A nanobody against a DUF211 domain-containing protein

A phenylalanine stood at the heart of the site, on a strand whose backbone was open to pairing, with a helical surface alongside. It belonged to the target, a DUF211 domain-containing protein from the TACK group of archaea.

Target sequence: MTMKKAKISLKFEADDKRITSTIFKSLSPDNVNIPKELSFNFKLSNNCVNLQVATENDLETLISTVREVLDNMGLCVQTIMVNNNNGKN

Starting nanobody: QVQLQESGGGLVAAGGSLRLSCAASGNTDRILTTGWYRQAPGKERELVASIQIDGSTDYADSVKGRFTISRDNAKNTVYLAMASLKPEDTAVYYCAAARTYRPNLGPPPEEDYDYWGQGTQVTVSS

Predicted starting complex, target first:
Amino acid sequence: MTMKKAKISLKFEADDKRITSTIFKSLSPDNVNIPKELSFNFKLSNNCVNLQVATENDLETLISTVREVLDNMGLCVQTIMVNNNNGKN
Amino acid sequence: QVQLQESGGGLVAAGGSLRLSCAASGNTDRILTTGWYRQAPGKERELVASIQIDGSTDYADSVKGRFTISRDNAKNTVYLAMASLKPEDTAVYYCAAARTYRPNLGPPPEEDYDYWGQGTQVTVSS
Repeated sequence: MTMKKAKISLKFEADDKRITSTIFKSLSPDNVNIPKELSFNFKLSNNCVNLQVATENDLETLISTVREVLDNMGLCVQTIMVNNNNGKN
Repeated sequence: QVQLQESGGGLVAAGGSLRLSCAASGNTDRILTTGWYRQAPGKERELVASIQIDGSTDYADSVKGRFTISRDNAKNTVYLAMASLKPEDTAVYYCAAARTYRPNLGPPPEEDYDYWGQGTQVTVSS
């Protein structure tokens, strides 16, 4: 069988640069284990976080890694939302 | 915005050494990759060395074993230690920074570098 290539592109966009910066920092090497068989391209531009993840032959690792990324982003969003609720003026 | 300031260039005899510094200021926590480019007269600008946020480094074949890139996060400064300099190393050296991080893909392409210094001249005499 021919090798299978797959790519997932994620774009996170928010009006507040604090939110996009926090989400991007959650994707630092200390917070996400990036398997060697995957290609990652992380870019922060304007109010966007762009992530492209690709594989040459391991779709399961690609999917599980993207799931971890989304889980980490979700935790960061929960922290931001809790602080906003508690910081009412 | 990010500002980059190179220093450490100059005239040096072949076989000598120089250390270039690139001090970053401004919103530096958005910098994920720093690279040194050089442009010799009549040639295209080329990547010499890069260092990404995870500490991974890449070098042009022409400088491997002679140049070392390093980073001091406390000073927001990236260094290029150049040893065993040759006349062919004569060029304007530019510090450049990108908001792109590409683990397992090597350094970002030149078009991803959003911030550039003014350049510092390195001249190696024979």

Residues are numbered sequentially along each chain, not by an antibody scheme. At the start, the binder's CDR3 ran along the strand, with Tyr101 against that phenylalanine, target Phe42, and Arg99 against target Leu44. CDR1 and CDR2 reached target Phe24 and Pro29 on the helical side. All structures and binding outcomes here came from computation, not measurement. Each design was made from the best so far, called the baseline.

1. Y101N with R102H yielded a binder predicted to grip the target far less firmly than the baseline. In CDR3, Tyr101 had lain against target Pro29 and Phe42, and Arg102 against target Asn41. The variant could not be placed reliably, so its contacts were unknown, and neither change could be blamed alone.

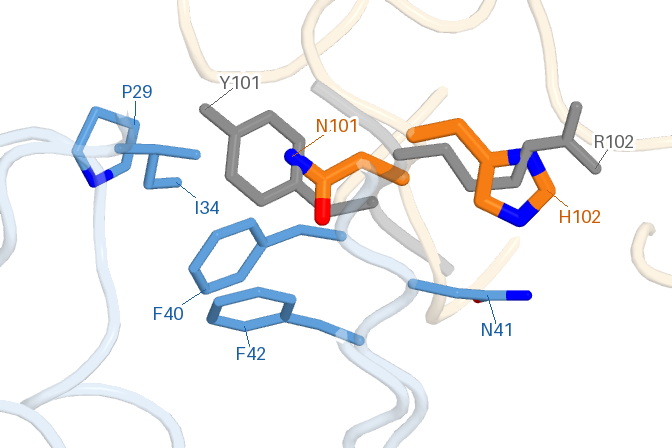
Y101N and R102H laid onto the earlier pose near target Pro29, Asn41 and Phe42, with old side chains gray, new ones orange and target residues blue. Dashes in these pictures mark polar contacts in a single prediction; the text follows the consensus of the predictions, so the two can differ.

2. R102S with P103I was modeled next and appeared to enhance binding. Ser102 hydrogen-bonded to target Asn41, where arginine had only packed. Ile103 kept proline's contact with target Phe40, reached target Ile34 and paired with the Phe40 backbone. Unlike proline, isoleucine has a backbone NH to donate, which may have helped. Both changes were carried forward.

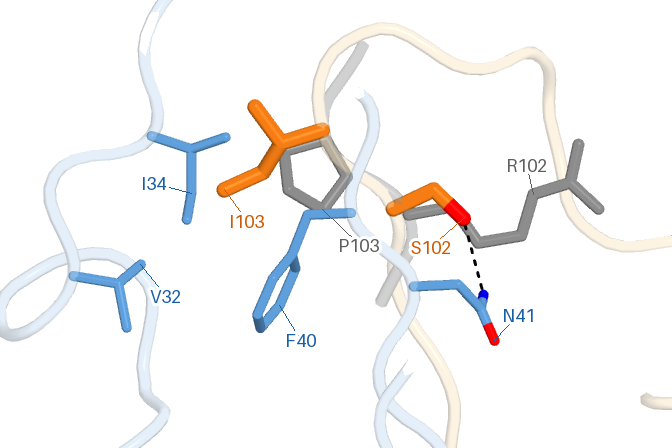
R102S and P103I beside target Ile34, Phe40 and Asn41.

3. Applied to this new baseline, T100I was predicted to be detrimental to binding. Thr100 in CDR3 had hydrogen-bonded to target Asn41 and the Phe42 backbone, whereas isoleucine kept only the packing against target Lys43. Binder Tyr101 and Ser102 also lost hydrogen bonds, suggesting that the threonine hydroxyl helped organize its neighbors.

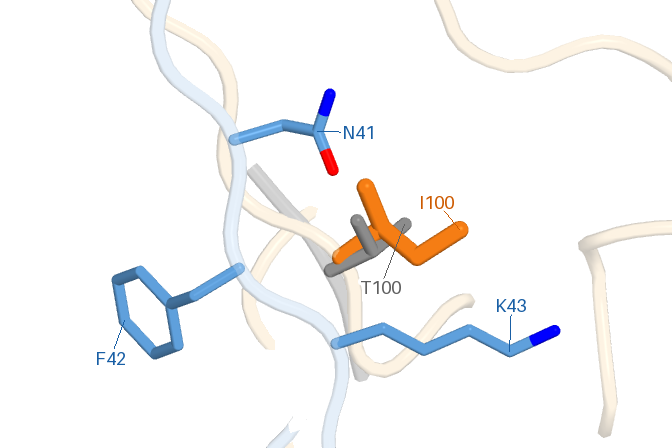
T100I with target Asn41, Phe42 and Lys43.

4. The computed consequence of D29L with L32F, both in CDR1, was weakened binding. In the baseline, binder Asp29 only grazed target Phe24, while binder Leu32 rested against target Phe24 and Phe42. Neither replacement held a steady contact, and binder Arg30 left target Leu44. New packing elsewhere, including binder Ile53 and Arg99 on target Phe24, apparently did not compensate.

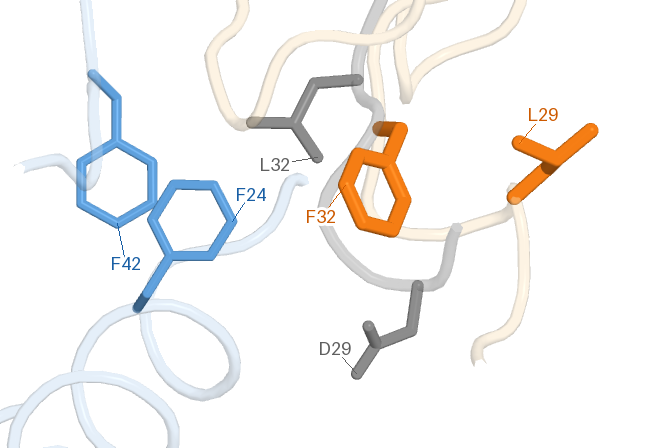
D29L and L32F with target Phe24 and Phe42.

5. With N104G, predicted binding went down. Asn104 in CDR3 had hydrogen-bonded to the backbone of target Pro35 and Leu38, in the loop before the strand. Glycine, with no side chain to make those bonds, merely brushed target Ser39. Their loss probably outweighed a new contact between binder Leu105 and target Asn41.

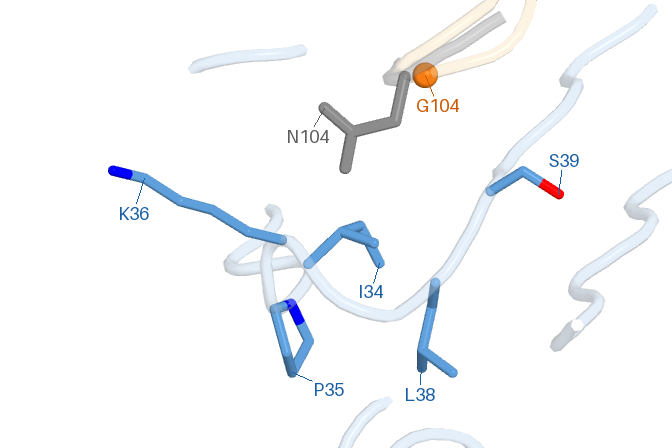
N104G beside target Pro35, Leu38 and Ser39.

6. The variant with Y101G and D112G was predicted to be a much weaker binder than the baseline. These CDR3 changes removed both the ring that lay against target Pro29, Phe40 and Phe42 and the salt bridge to target Lys43. The glycines may also have loosened the loop, but no dependable pose emerged to examine.

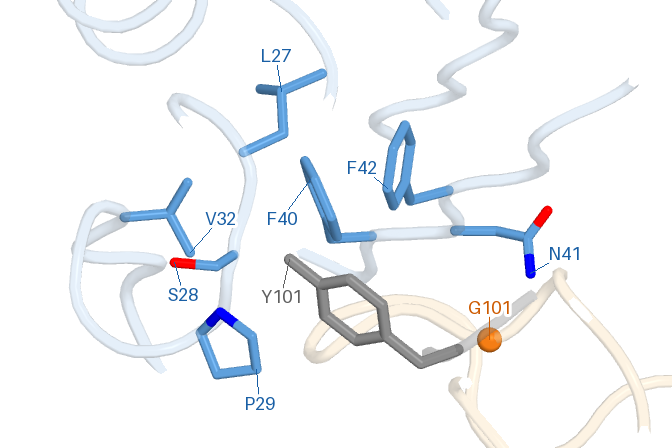
Y101G laid onto the earlier pose near target Leu27, Pro29, Phe40 and Phe42.

7. D54N yielded a binder expected to grip the target more firmly, and it became the baseline. This CDR2 residue rested on target Pro29 before and after, so the contacts did not explain the gain. A neutral amide may have been less costly than a charged carboxylate to shield from water beside the nonpolar proline ring.

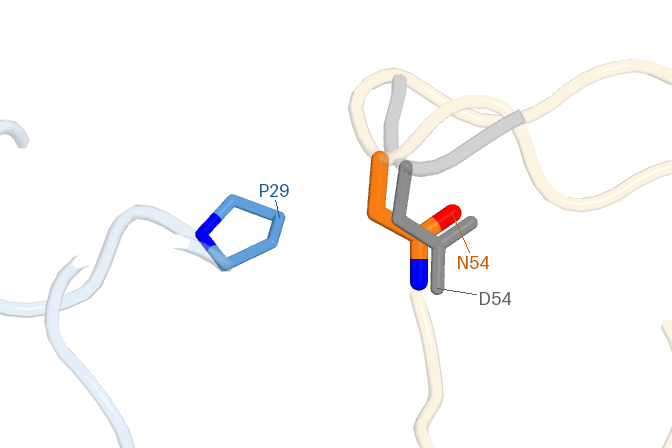
D54N beside target Pro29.

8. When I103V and L105V were modeled together, they appeared to impair binding severely. The shorter CDR3 side chains kept their partners, target Ile34 and Phe40 for Val103 and target Ser39 for Val105. However, binder Thr100 and Tyr101 lost hydrogen bonds to the strand, while binder Arg99 gained one to target Asn46. The loop may have shifted, though the contacts hardly explained so large a drop.

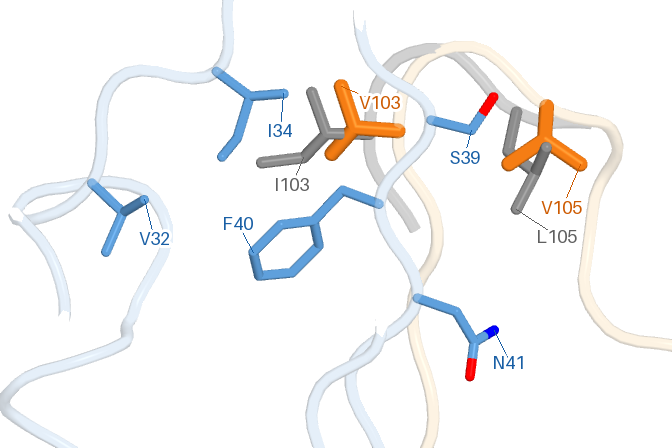
I103V and L105V with target Ile34, Ser39 and Phe40.

9. N104S was predicted to be detrimental to binding. Serine settled against target Ser39 and gave up the hydrogen bonds to the backbone of target Pro35 and Leu38. Together with the glycine result, this suggested that the position needed the reach of asparagine as well as a polar group.

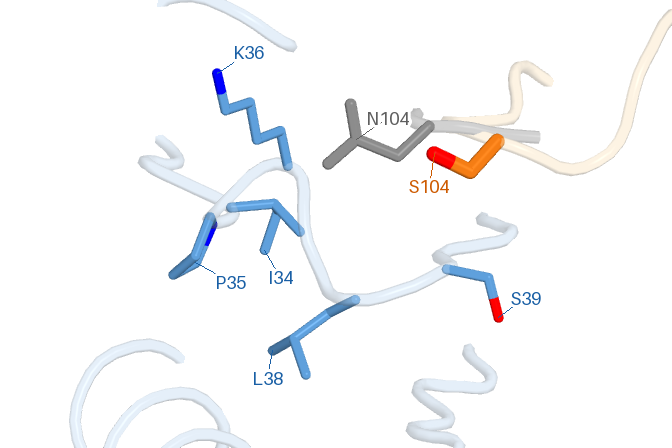
N104S beside target Pro35, Leu38 and Ser39.

10. The predicted consequence of R30W with Y101V was weakened binding. In CDR1, Trp30 spread over target Thr20, Ser21 and Leu44 but lacked arginine's hydrogen bond to the target Asn46 backbone. Binder Val101 still met target Pro29 and Phe42 but lost Leu27, Phe40 and Asn41, and binder Thr100 lost its hydrogen bonds. Either change could have been responsible.

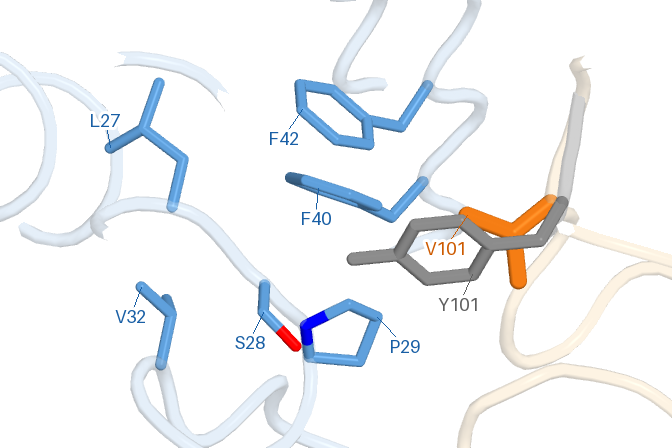
Y101V with target Leu27, Pro29, Phe40 and Phe42.

11. With L32W, computed binding went down sharply. The CDR1 tryptophan kept leucine's contacts with target Phe24 and Phe42 and added target Ser28 and Pro29, so lost contacts were not the explanation. The bulky indole may have fitted poorly in a space suited to leucine, despite touching more of the target.

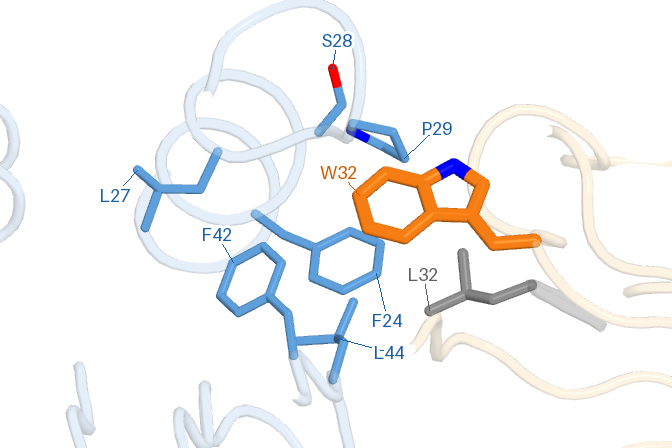
L32W among target Phe24, Ser28, Pro29 and Phe42.

12. The L32F variant, built from the baseline, was the weaker binder in the prediction. Phenylalanine met target Phe24 and Phe42 just as leucine had. With the same partners and a similarly nonpolar side chain, shape was a plausible cause: a flat, rigid ring may have nested less well than a branched chain.

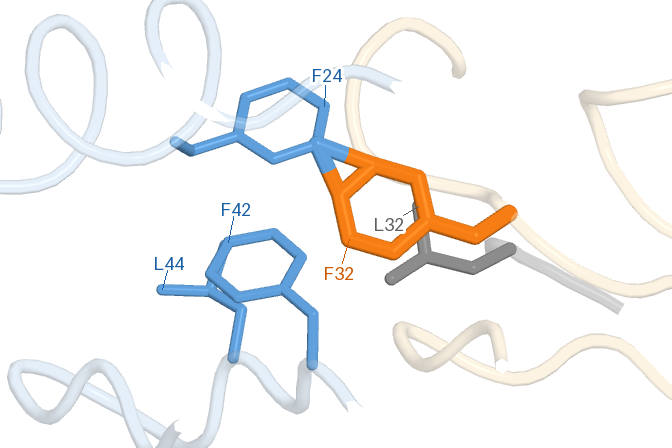
L32F with target Phe24, Phe42 and Leu44.

13. L32Y with L105S yielded a binder predicted to hold the target less firmly. Binder Tyr32 kept target Phe24 but lost Phe42, and binder Ser105 only skimmed target Ser39 and Phe40. Hydrogen bonds from binder Thr100 and Tyr101 to target Asn41 also disappeared. The outcome agreed with the other aromatics at position 32, although the loss of Leu105 may have contributed.

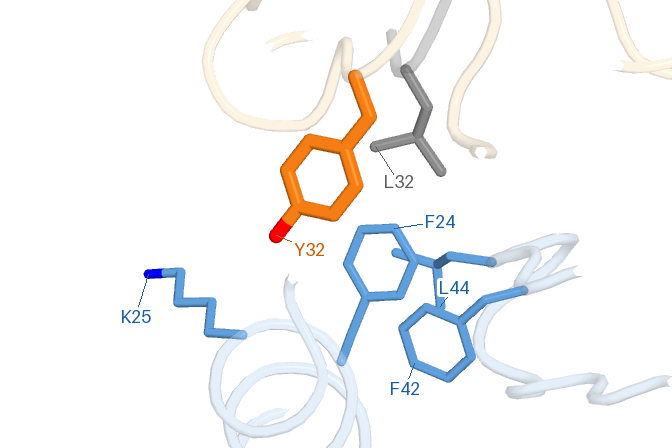
L32Y with target Phe24, Lys25 and Phe42.

14. Y101F with S102R, as modeled, appeared to leave binding about the same, and the baseline was retained. Binder Phe101 kept the packing on target Pro29 and Phe40 and the backbone pairing with Phe42, but had no hydroxyl to bond to target Leu27. Binder Arg102 both packed and hydrogen-bonded with target Asn41. New contacts, such as binder Asn104 bonding to the target Lys36 backbone, may have offset losses that included the hydrogen bonds of binder Thr100.

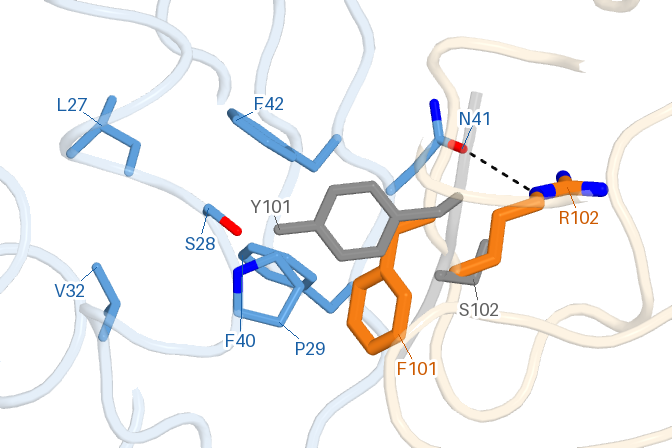
Y101F and S102R with target Leu27, Pro29, Phe40, Asn41 and Phe42.

15. Applied together, R99Y and I103Y were predicted to be detrimental to binding. Binder Tyr99 preserved arginine's backbone pairing and packing with target Leu44. Binder Tyr103 still paired with the target Phe40 backbone but traded its packing there for target Lys36. Binder Asn54 left target Pro29 and binder Thr100 lost its hydrogen bonds, suggesting a wider disturbance.

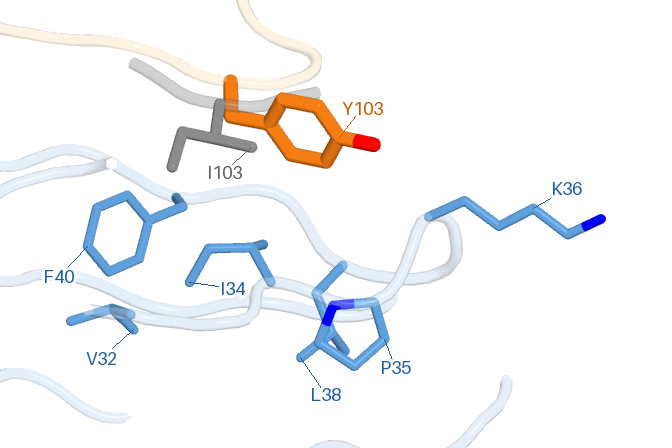
I103Y with target Ile34, Lys36 and Phe40.

16. The modeled consequence of S102R with I103Y was weakened binding. Both positions kept their target partners, Asn41 for the first and Ile34 and Phe40 for the second, yet binder Asn54 and Thr100 suffered the same losses as in the previous design. Tyrosine at 103, common to both, was the likelier cause, but it was never tried alone.

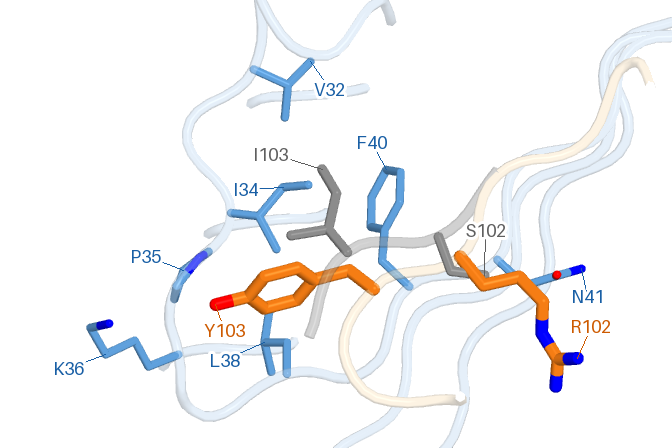
S102R and I103Y with target Ile34, Phe40 and Asn41.

17. With N54V and S56R, predicted binding went up, and both CDR2 changes were kept. Val54 lay against target Pro29 as asparagine had, while position 56 made no lasting contact as either serine or arginine. A nonpolar side chain plausibly suited the proline ring, but the contacts did not reveal which change helped.

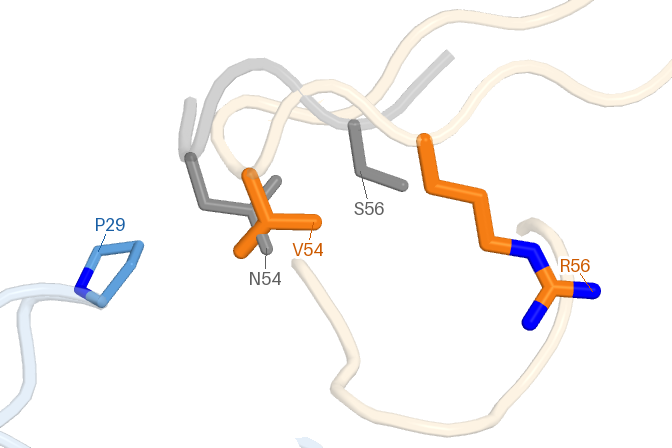
N54V and S56R with target Pro29.

This last design was the best overall. It differed from the start by D54V, S56R, R102S and P103I, and was predicted to bind far better, with a confidently modeled interface.

Final nanobody: QVQLQESGGGLVAAGGSLRLSCAASGNTDRILTTGWYRQAPGKERELVASIQIVGRTDYADSVKGRFTISRDNAKNTVYLAMASLKPEDTAVYYCAAARTYSINLGPPPEEDYDYWGQGTQVTVSS

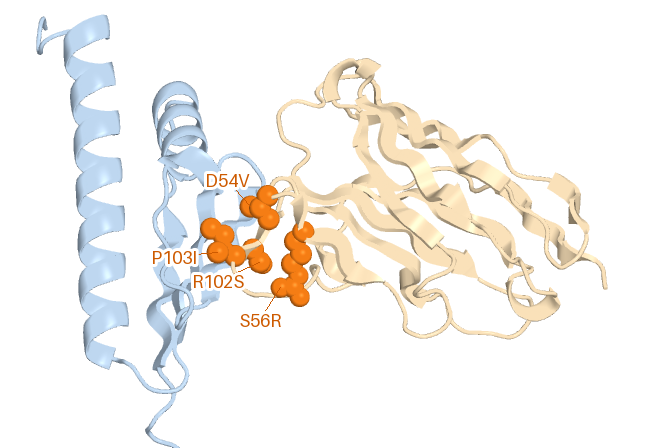
The final complex, with the target pale blue, the binder pale orange and the side chains that differ from the start as orange spheres.

The predictions favored a CDR3 that paired its backbone with the target strand, binder positions 99, 101 and 103 meeting target Leu44, Phe42 and Phe40. Along that stretch they favored an aromatic ring at 101, isoleucine at 103, and threonine at 100 and serine at 102 facing target Asn41, although Arg102 was tolerated alongside Phe101. Asparagine was preferred at 104, where it reached the target's loop backbone. The best design also retained Leu105 against target Ser39 and Asp112 opposite target Lys43.

On the helical side, the predictions favored leucine at binder position 32 against target Phe24 and Phe42, and an uncharged residue at 54 against target Pro29. They argued against aromatics at 32, isoleucine at 100 and shorter side chains at 104. Less certainly, because these changes came only in pairs, they also argued against removing the ring at 101, placing valine or tyrosine at 103, and shortening Leu105.